# Reading edits to a minibinder for a PilZ domain-containing protein

The target is a PilZ domain-containing protein from Betaproteobacteria.

Target sequence: MTTPPEDVDALFDAPAAPPAPVLPTNPILGGAPSADGRKEHRVKVSWPARVQLPSGKVIELRVRDLSESGVGLLTEFHIPPSTVLNFVVGVPGLHEPTKITPVTGTIKTTYVVVQGRDLCCGGMWVSLPAEGRDILDKWIRRLRK

Starting binder: SPPSPAAAARNKRLARRMFREYRKQGVVVSEEQRRSWYRELGVAGEDELTANQVEKLRLRLAAALRRQPQ

Backbone model:
Amino acid sequence: MTTPPEDVDALFDAPAAPPAPVLPTNPILGGAPSADGRKEHRVKVSWPARVQLPSGKVIELRVRDLSESGVGLLTEFHIPPSTVLNFVVGVPGLHEPTKITPVTGTIKTTYVVVQGRDLCCGGMWVSLPAEGRDILDKWIRRLRK
Amino acid sequence: SPPSPAAAARNKRLARRMFREYRKQGVVVSEEQRRSWYRELGVAGEDELTANQVEKLRLRLAAALRRQPQ
Repeated sequence: MTTPPEDVDALFDAPAAPPAPVLPTNPILGGAPSADGRKEHRVKVSWPARVQLPSGKVIELRVRDLSESGVGLLTEFHIPPSTVLNFVVGVPGLHEPTKITPVTGTIKTTYVVVQGRDLCCGGMWVSLPAEGRDILDKWIRRLRK
Repeated sequence: SPPSPAAAARNKRLARRMFREYRKQGVVVSEEQRRSWYRELGVAGEDELTANQVEKLRLRLAAALRRQPQ
């Protein structure tokens, strides 16, 4: 291979039709940022990503945070809850930050959280192949220390 | 000027119902963001909201809901 790093935008061409969504049962008034109420520790990142809506439209956004169960996406747009999205994030190498590795999967949206002028869309993994899982888990462990 | 106790109680119930209804549509406002909005409105919390202030908050929630991909 003679042309690294890979173009992250080209990584978003792999759509998938994921299974039926799982709805949150009862969001609480008072605005907890976590969609499921669980106190899973999320680590902060700022990685480029793209999602593909069921319509086929692709939206560019950034991963703001992640955990074992999901991601928080900084977005300009409201995405309805329980929407299943094809998802790709460009992940920097742990020891080679200029080397970007694509991690592809599917997520199901939970809520959009209003924070100032920003919206943060929560997504829970519907599908995350083992290679991508390993890459993300290593980053989570690194950033939690 | 602050609303009467009866109006304040009604406005608090309306605001709580409003936040709940928007949450059902997938729009959530964090506690920190709510405190920031109250500060911008010049009130200490939900107990001091006027009806006009509840409507101002509703418009902010509606704006967030209307942000759709093209």

Every structure and binding effect described here comes from computation, and none from measurement.

## Mutant 1: P69Y

The P69Y variant shows greatly reduced predicted binding. Pro69, in the binder's C-terminal tail, nestles against the target's Leu53, Lys57, Ile59 and Phe77. With tyrosine there, the binder cannot be placed reliably. This mostly hydrophobic patch may suit a compact ring that also stiffens the tail, and tyrosine offers bulk without that restraint.

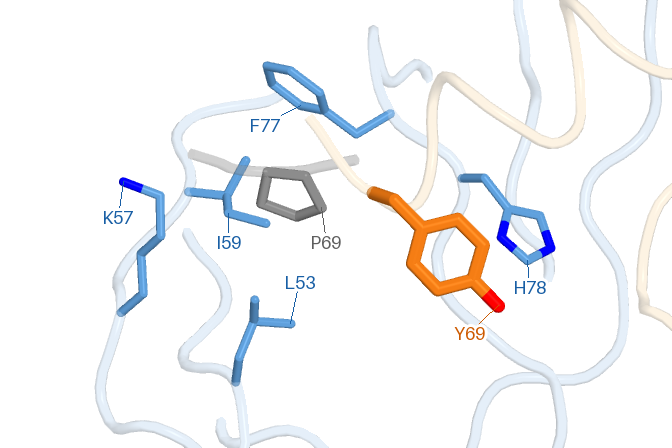
P69Y laid onto the earlier pose near target Leu53, Lys57, Ile59 and Phe77, with the old side chain gray, the new one orange and target residues blue. In every panel, a dashed line is a polar contact in that particular model; the text counts only contacts that most of the models share.

## Mutant 2: V28I

V28I is a predicted loss for binding. Val28 lies in the loop after the binder's first helix, touching target Tyr111 and pairing its backbone with strand residues Val112 and Val114. Isoleucine keeps the β-branching that suits such pairing and adds only one carbon, yet no dependable pose emerges. The contacts do not tell us why.

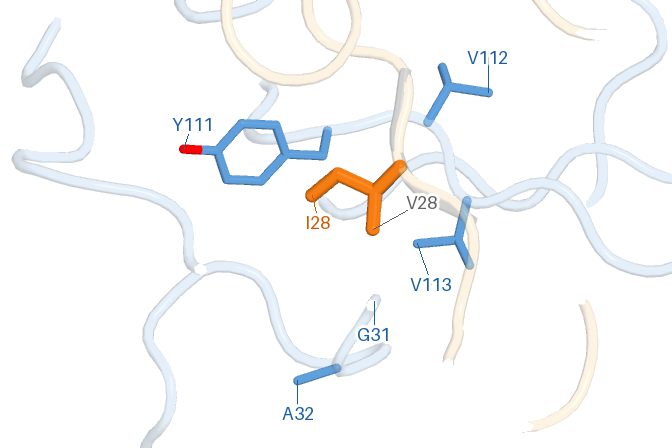
V28I laid onto the earlier pose, beside target Tyr111, Val112 and Val113.

## Mutant 3: L41V

Against the starting design, L41V is predicted to make a better binder, and it is carried forward. Neither leucine nor valine at this position in the second helix makes lasting contact with the target. The pose shifts, with binder Gln25 giving up its backbone hydrogen bond to target His78 and binder Val28 leaving target Tyr111. Those losses hardly explain a gain, so I suspect an indirect effect on how the helices settle.

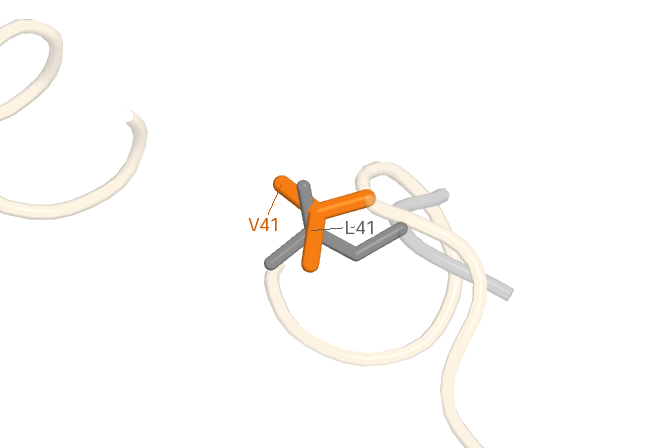
L41V with the old binder laid onto the new pose, and no target residue near enough to draw.

## Mutant 4: R16G+V28I+L65V

R16G+V28I+L65V probably leaves the binder holding the target more tightly, according to the prediction, and all three edits stay. Position 16, in the first helix, has no persistent target contact before or after. Ile28 keeps valine's backbone pairing and its contact with target Val113, and also reaches target Tyr111. In the third helix, Val65 rests on target His78 as leucine did, but adds a backbone hydrogen bond to it. Binder Gln33, meanwhile, slips off target Gln115.

We cannot divide the credit here. V28I was unfavorable alone in the starting design, so its effect may depend on the rest of the sequence.

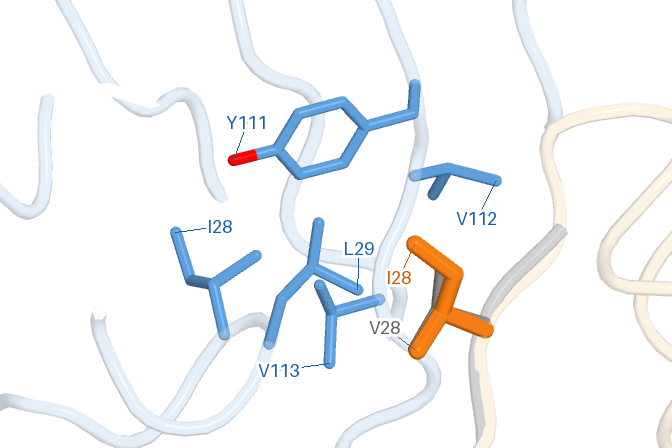
V28I with the old binder laid onto the new pose, near the target's own Ile28, Leu29, Tyr111, Val112 and Val113.

## Mutant 5: R67Q

If we introduce R67Q, we see much looser predicted binding. Arg67, in the tail, hydrogen-bonds to the backbone of target Glu76 and Arg117, while its own backbone pairs with target His78. Glutamine only grazes target Phe77 and His78, and seems too short to bridge the two target loops. The binder moves, losing its Val65 bond to target His78 and its Pro69 contact with target Leu53. Binder Gln25 and Val27 find His78 instead, apparently to little benefit.

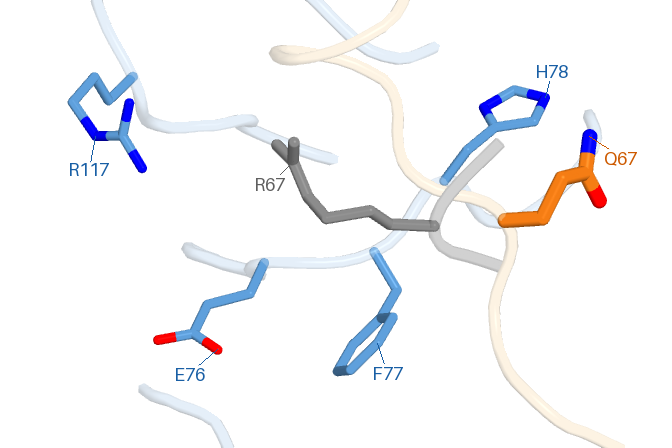
R67Q beside target Glu76, Phe77, His78 and Arg117.

## Mutant 6: Q33E

The Q33E variant shows improved binding in the model and becomes the best design so far. Gln33, in the second helix, hydrogen-bonds to the backbone of target Gly116. Glutamate keeps that bond and also settles against target Val114 and Gln115. The two side chains are nearly the same size, but a carboxylate is a stronger acceptor for a backbone NH, which may seat it more firmly at this turn.

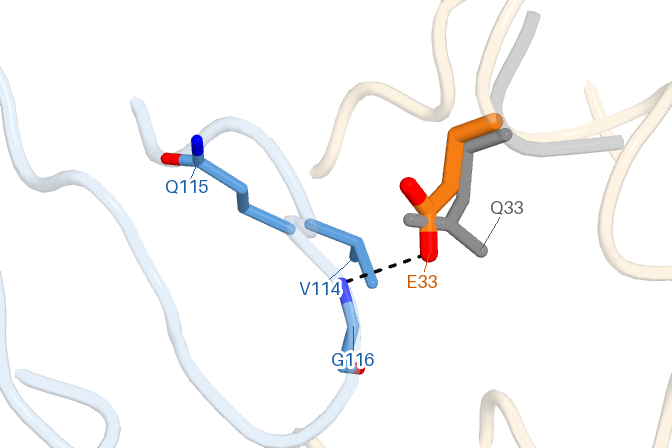
Q33E beside target Val114, Gln115 and Gly116.

## Mutant 7: P69A

P69A is a computed loss for binding. Of proline's target partners, Leu53, Lys57, Ile59 and Phe77, alanine retains only Leu53. It gains backbone pairing with target His78, but the pose shifts and binder Val65 loses its own bond there. With both a larger and a smaller residue faring worse, I infer that proline's particular shape and rigidity matter.

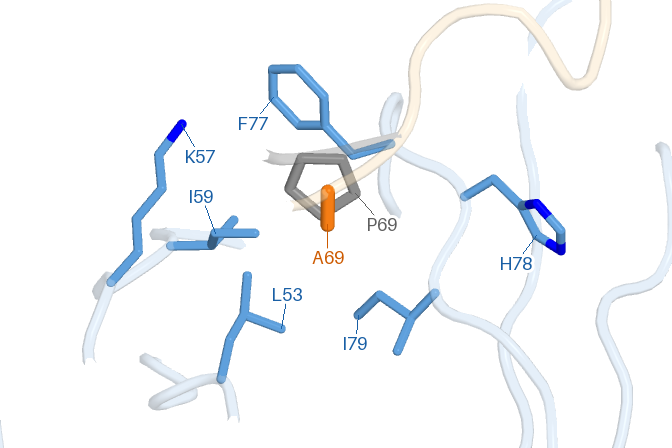
P69A among target Leu53, Lys57, Ile59, Phe77 and His78.

## Mutant 8: R60K+V65L+P69A

Against the best design so far, R60K+V65L+P69A is predicted to make a far poorer binder. Arg60, in the third helix, only brushes target Gly116, whereas Val65 holds target His78 and Pro69 covers the patch around target Phe77. The mutant has no trustworthy pose from which to read new contacts. P69A is already unfavorable alone, but we cannot say what each of the other edits adds.

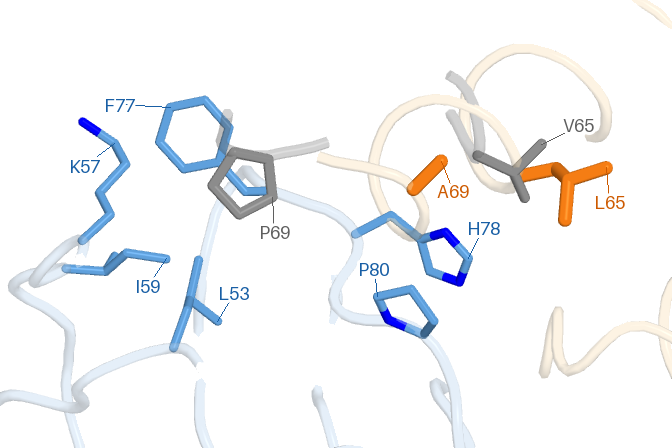
P69A and V65L laid onto the earlier pose, near target Leu53, Lys57, Ile59, Phe77 and His78.

## Mutant 9: V65L

V65L probably leaves the binder holding the target much less tightly in the model. Leucine still leans on target His78, but the backbone hydrogen bond disappears and the pose shifts. New packing of binder Arg67 against target Glu76 and Leu119 does not make up the difference.

This reversal isolates one edit from mutant 4 and supports valine's value in the present sequence. Its shorter side chain may let the end of the helix approach His78 closely enough to bond.

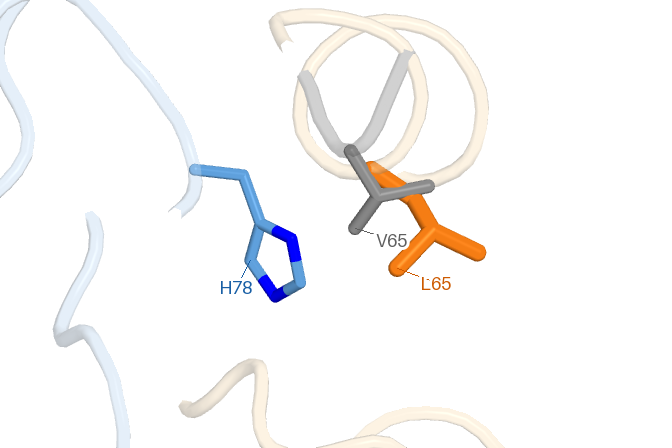
V65L beside target His78, with the old binder laid onto the new pose.

## Mutant 10: E33D+L61V+V65F

With E33D+L61V+V65F, we see far looser computed binding, and no reliable pose. Aspartate shortens the side chain that lies along target Val114 and Gln115 and reaches Gly116. Valine trims Leu61, a third-helix residue that just skims target Val114. Phenylalanine puts a large ring where Val65 meets target His78. Crowding there would fit the leucine result, but no single edit can be blamed.

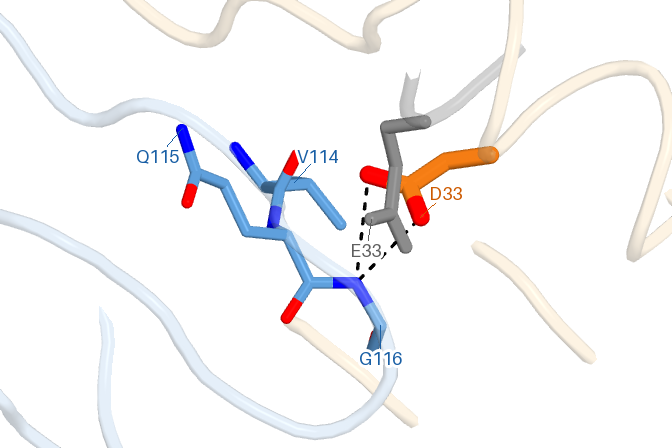
E33D beside target Val114, Gln115 and Gly116.

## Mutant 11: R67V

The R67V variant shows sharply reduced predicted binding. Valine has no side-chain donors to replace arginine's bonds to target Glu76 and Arg117, and it makes no lasting target contact. In the shifted pose, binder Val65 loses its bond to target His78, and binder Pro69 leaves target Leu53 and Lys57. Binder Gln25 and Val27 move onto His78, and binder Gln68 onto target Phe77. The arginine appears to keep the whole tail in register.

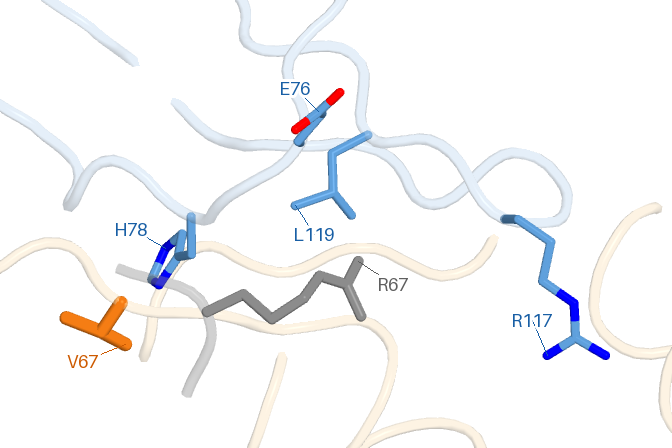
R67V near target Glu76, His78, Arg117 and Leu119.

## Mutant 12: R67E

R67E is a predicted loss for binding, though a smaller one than with glutamine or valine. Glutamate loses arginine's hydrogen bonds and only brushes target Phe77 and His78. As the binder shifts, its Val65 bond to target His78 and its Pro69 contact with target Leu53 go again.

Binder Val27 now touches His78 and binder Arg66 takes over the backbone pairing with it, which may soften the loss. Since reversing the charge costs less than removing it, arginine's reach and hydrogen bonding look a better explanation than charge alone.

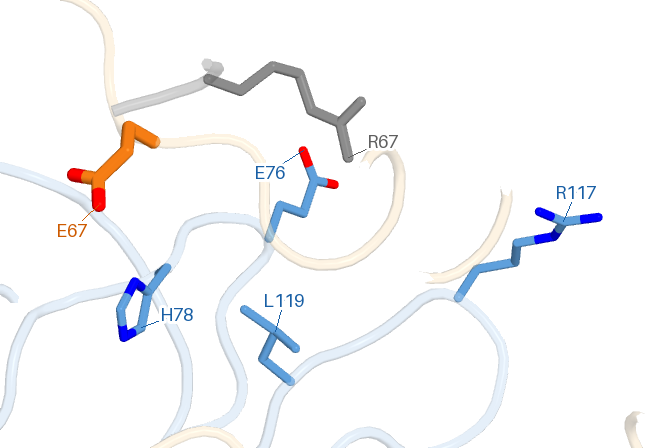
R67E near target Glu76, His78, Arg117 and Leu119.

## Mutant 13: V29W

Set against the best design so far, V29W is predicted to give a much poorer binder. Val29 lies against target Val114, right beside the backbone pairing made by binder Ile28. With tryptophan, the model finds no convincing placement. My guess is that the indole is too bulky to let the loop lie along the target strand.

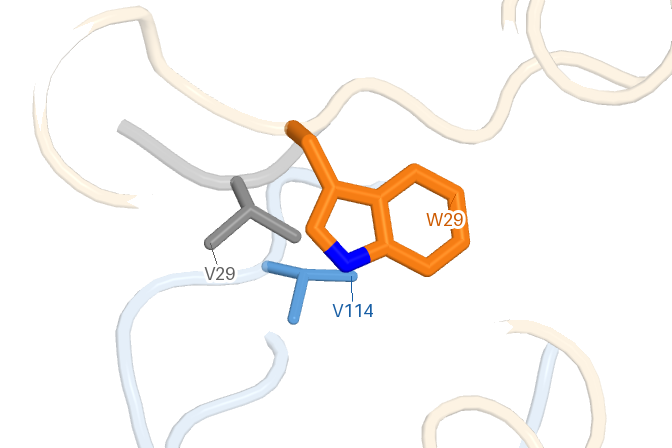
V29W beside target Val114.

## Mutant 14: A64L

A64L probably tightens the binder's modelled hold on the target, and it is carried forward. Ala64, in the third helix, makes only glancing contact with target His78 and Leu119. The pose adjusts, and leucine packs against target Val114. It plausibly buries more of that hydrophobic side chain, joining binder Val29 there, while remaining a good helix former.

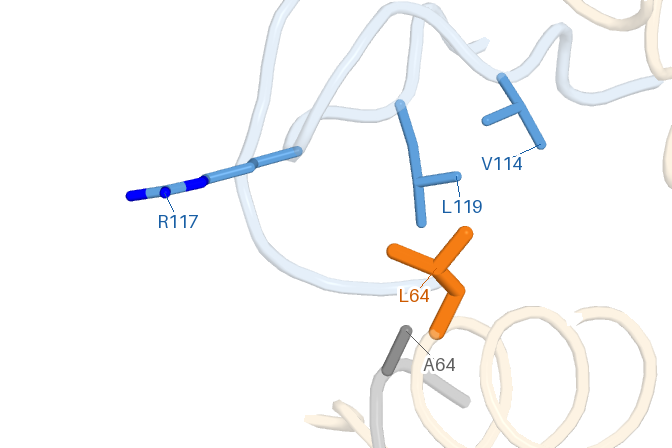
A64L near target Val114, Arg117 and Leu119.

## Mutant 15: E33R

If we introduce E33R, we see much weaker predicted binding. Glu33 rests on target Gln115 and bonds to the Gly116 backbone, whereas arginine merely skims these residues and target Val114. Binder Val65 also loses its bond to target His78. Glutamine and glutamate can both accept a hydrogen bond, while the longer arginine side chain only donates, so this turn seems to need an acceptor of the right length.

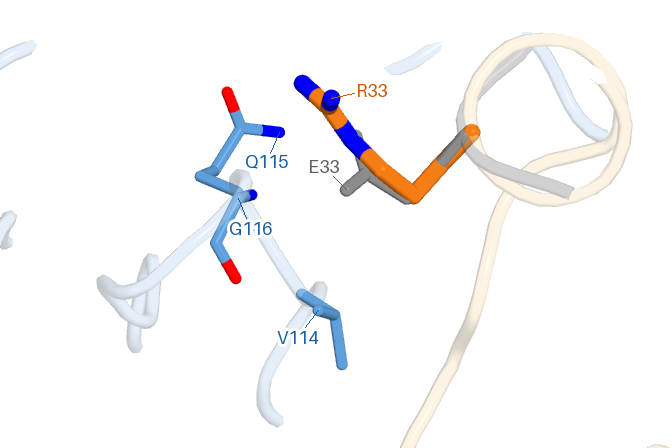
E33R beside target Val114, Gln115 and Gly116, with the old binder laid onto the new pose.

## Mutant 16: R23H

The R23H variant shows essentially unchanged predicted binding and is not kept. Arg23, in the first helix, lightly brushes target Pro24 and Thr25, and histidine makes no persistent contact. The pose shifts and binder Pro69 leaves target Leu53 without evident cost. Position 23 seems peripheral to the interface.

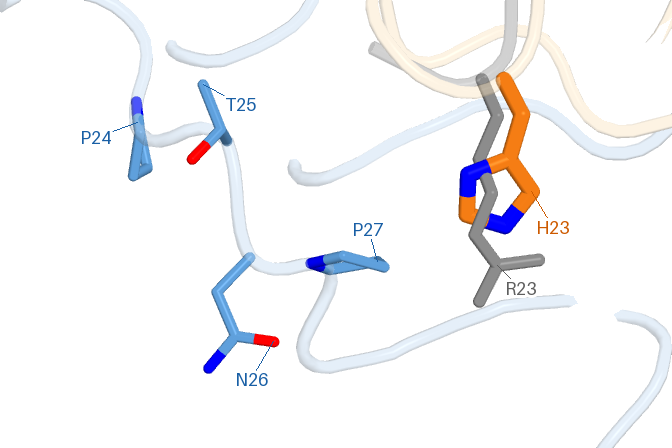
R23H near target Pro24, Thr25, Asn26 and Pro27.

## The resulting design

The best design overall is mutant 14, which carries R16G+V28I+Q33E+L41V+A64L+L65V. It is predicted to bind far better than the starting design, and its interface is modelled with confidence.

Final binder: SPPSPAAAARNKRLAGRMFREYRKQGVIVSEEERRSWYREVGVAGEDELTANQVEKLRLRLAALVRRQPQ

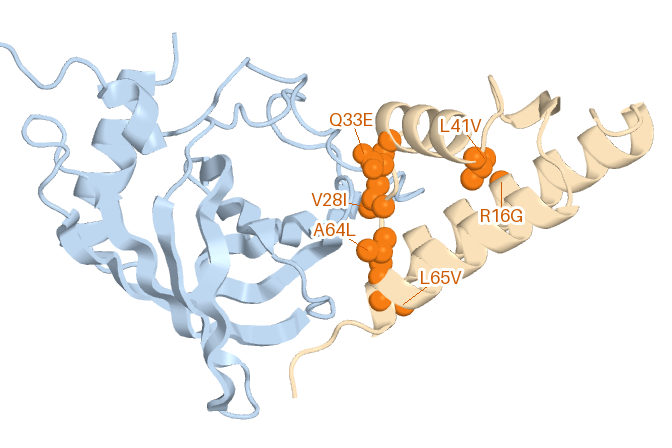
The whole final complex, with the target pale blue, the binder pale orange and side chains that differ from the start as orange spheres.

## What this target wants

Along the target strand from Tyr111 to Val114, the predictions favor backbone pairing backed by modest hydrophobic side chains. Binder Gly26 and Ile28 supply the pairing, and Ile28 also touches target Pro24, Tyr111 and Val113, although isoleucine is never shown to help on its own. Binder Val29, Trp37 and Leu64 gather around target Val114, with leucine preferred to alanine at 64. At the adjoining Gly116 turn, the predictions favor an acceptor at binder position 33, with glutamate the best of those tried.

Around target His78, where binder Val27 also rests, they favor a compact valine at binder position 65 and arginine at 67, whose long hydrogen-bonding side chain reaches the target's Arg117 backbone. Binder Pro69 suits the patch formed by target Leu53, Lys57, Ile59 and Phe77, with Gln70 adding a backbone bond to that lysine. Away from the interface, valine is preferred to leucine at binder position 41, for reasons the contacts leave open.

The predictions argue against tryptophan at binder position 29, arginine at 33, leucine at 65, and any of the tested replacements for Arg67 or Pro69. Above all, they favor preserving the backbone hydrogen bond from binder Val65 to target His78, whose loss repeatedly accompanies weaker computed binding.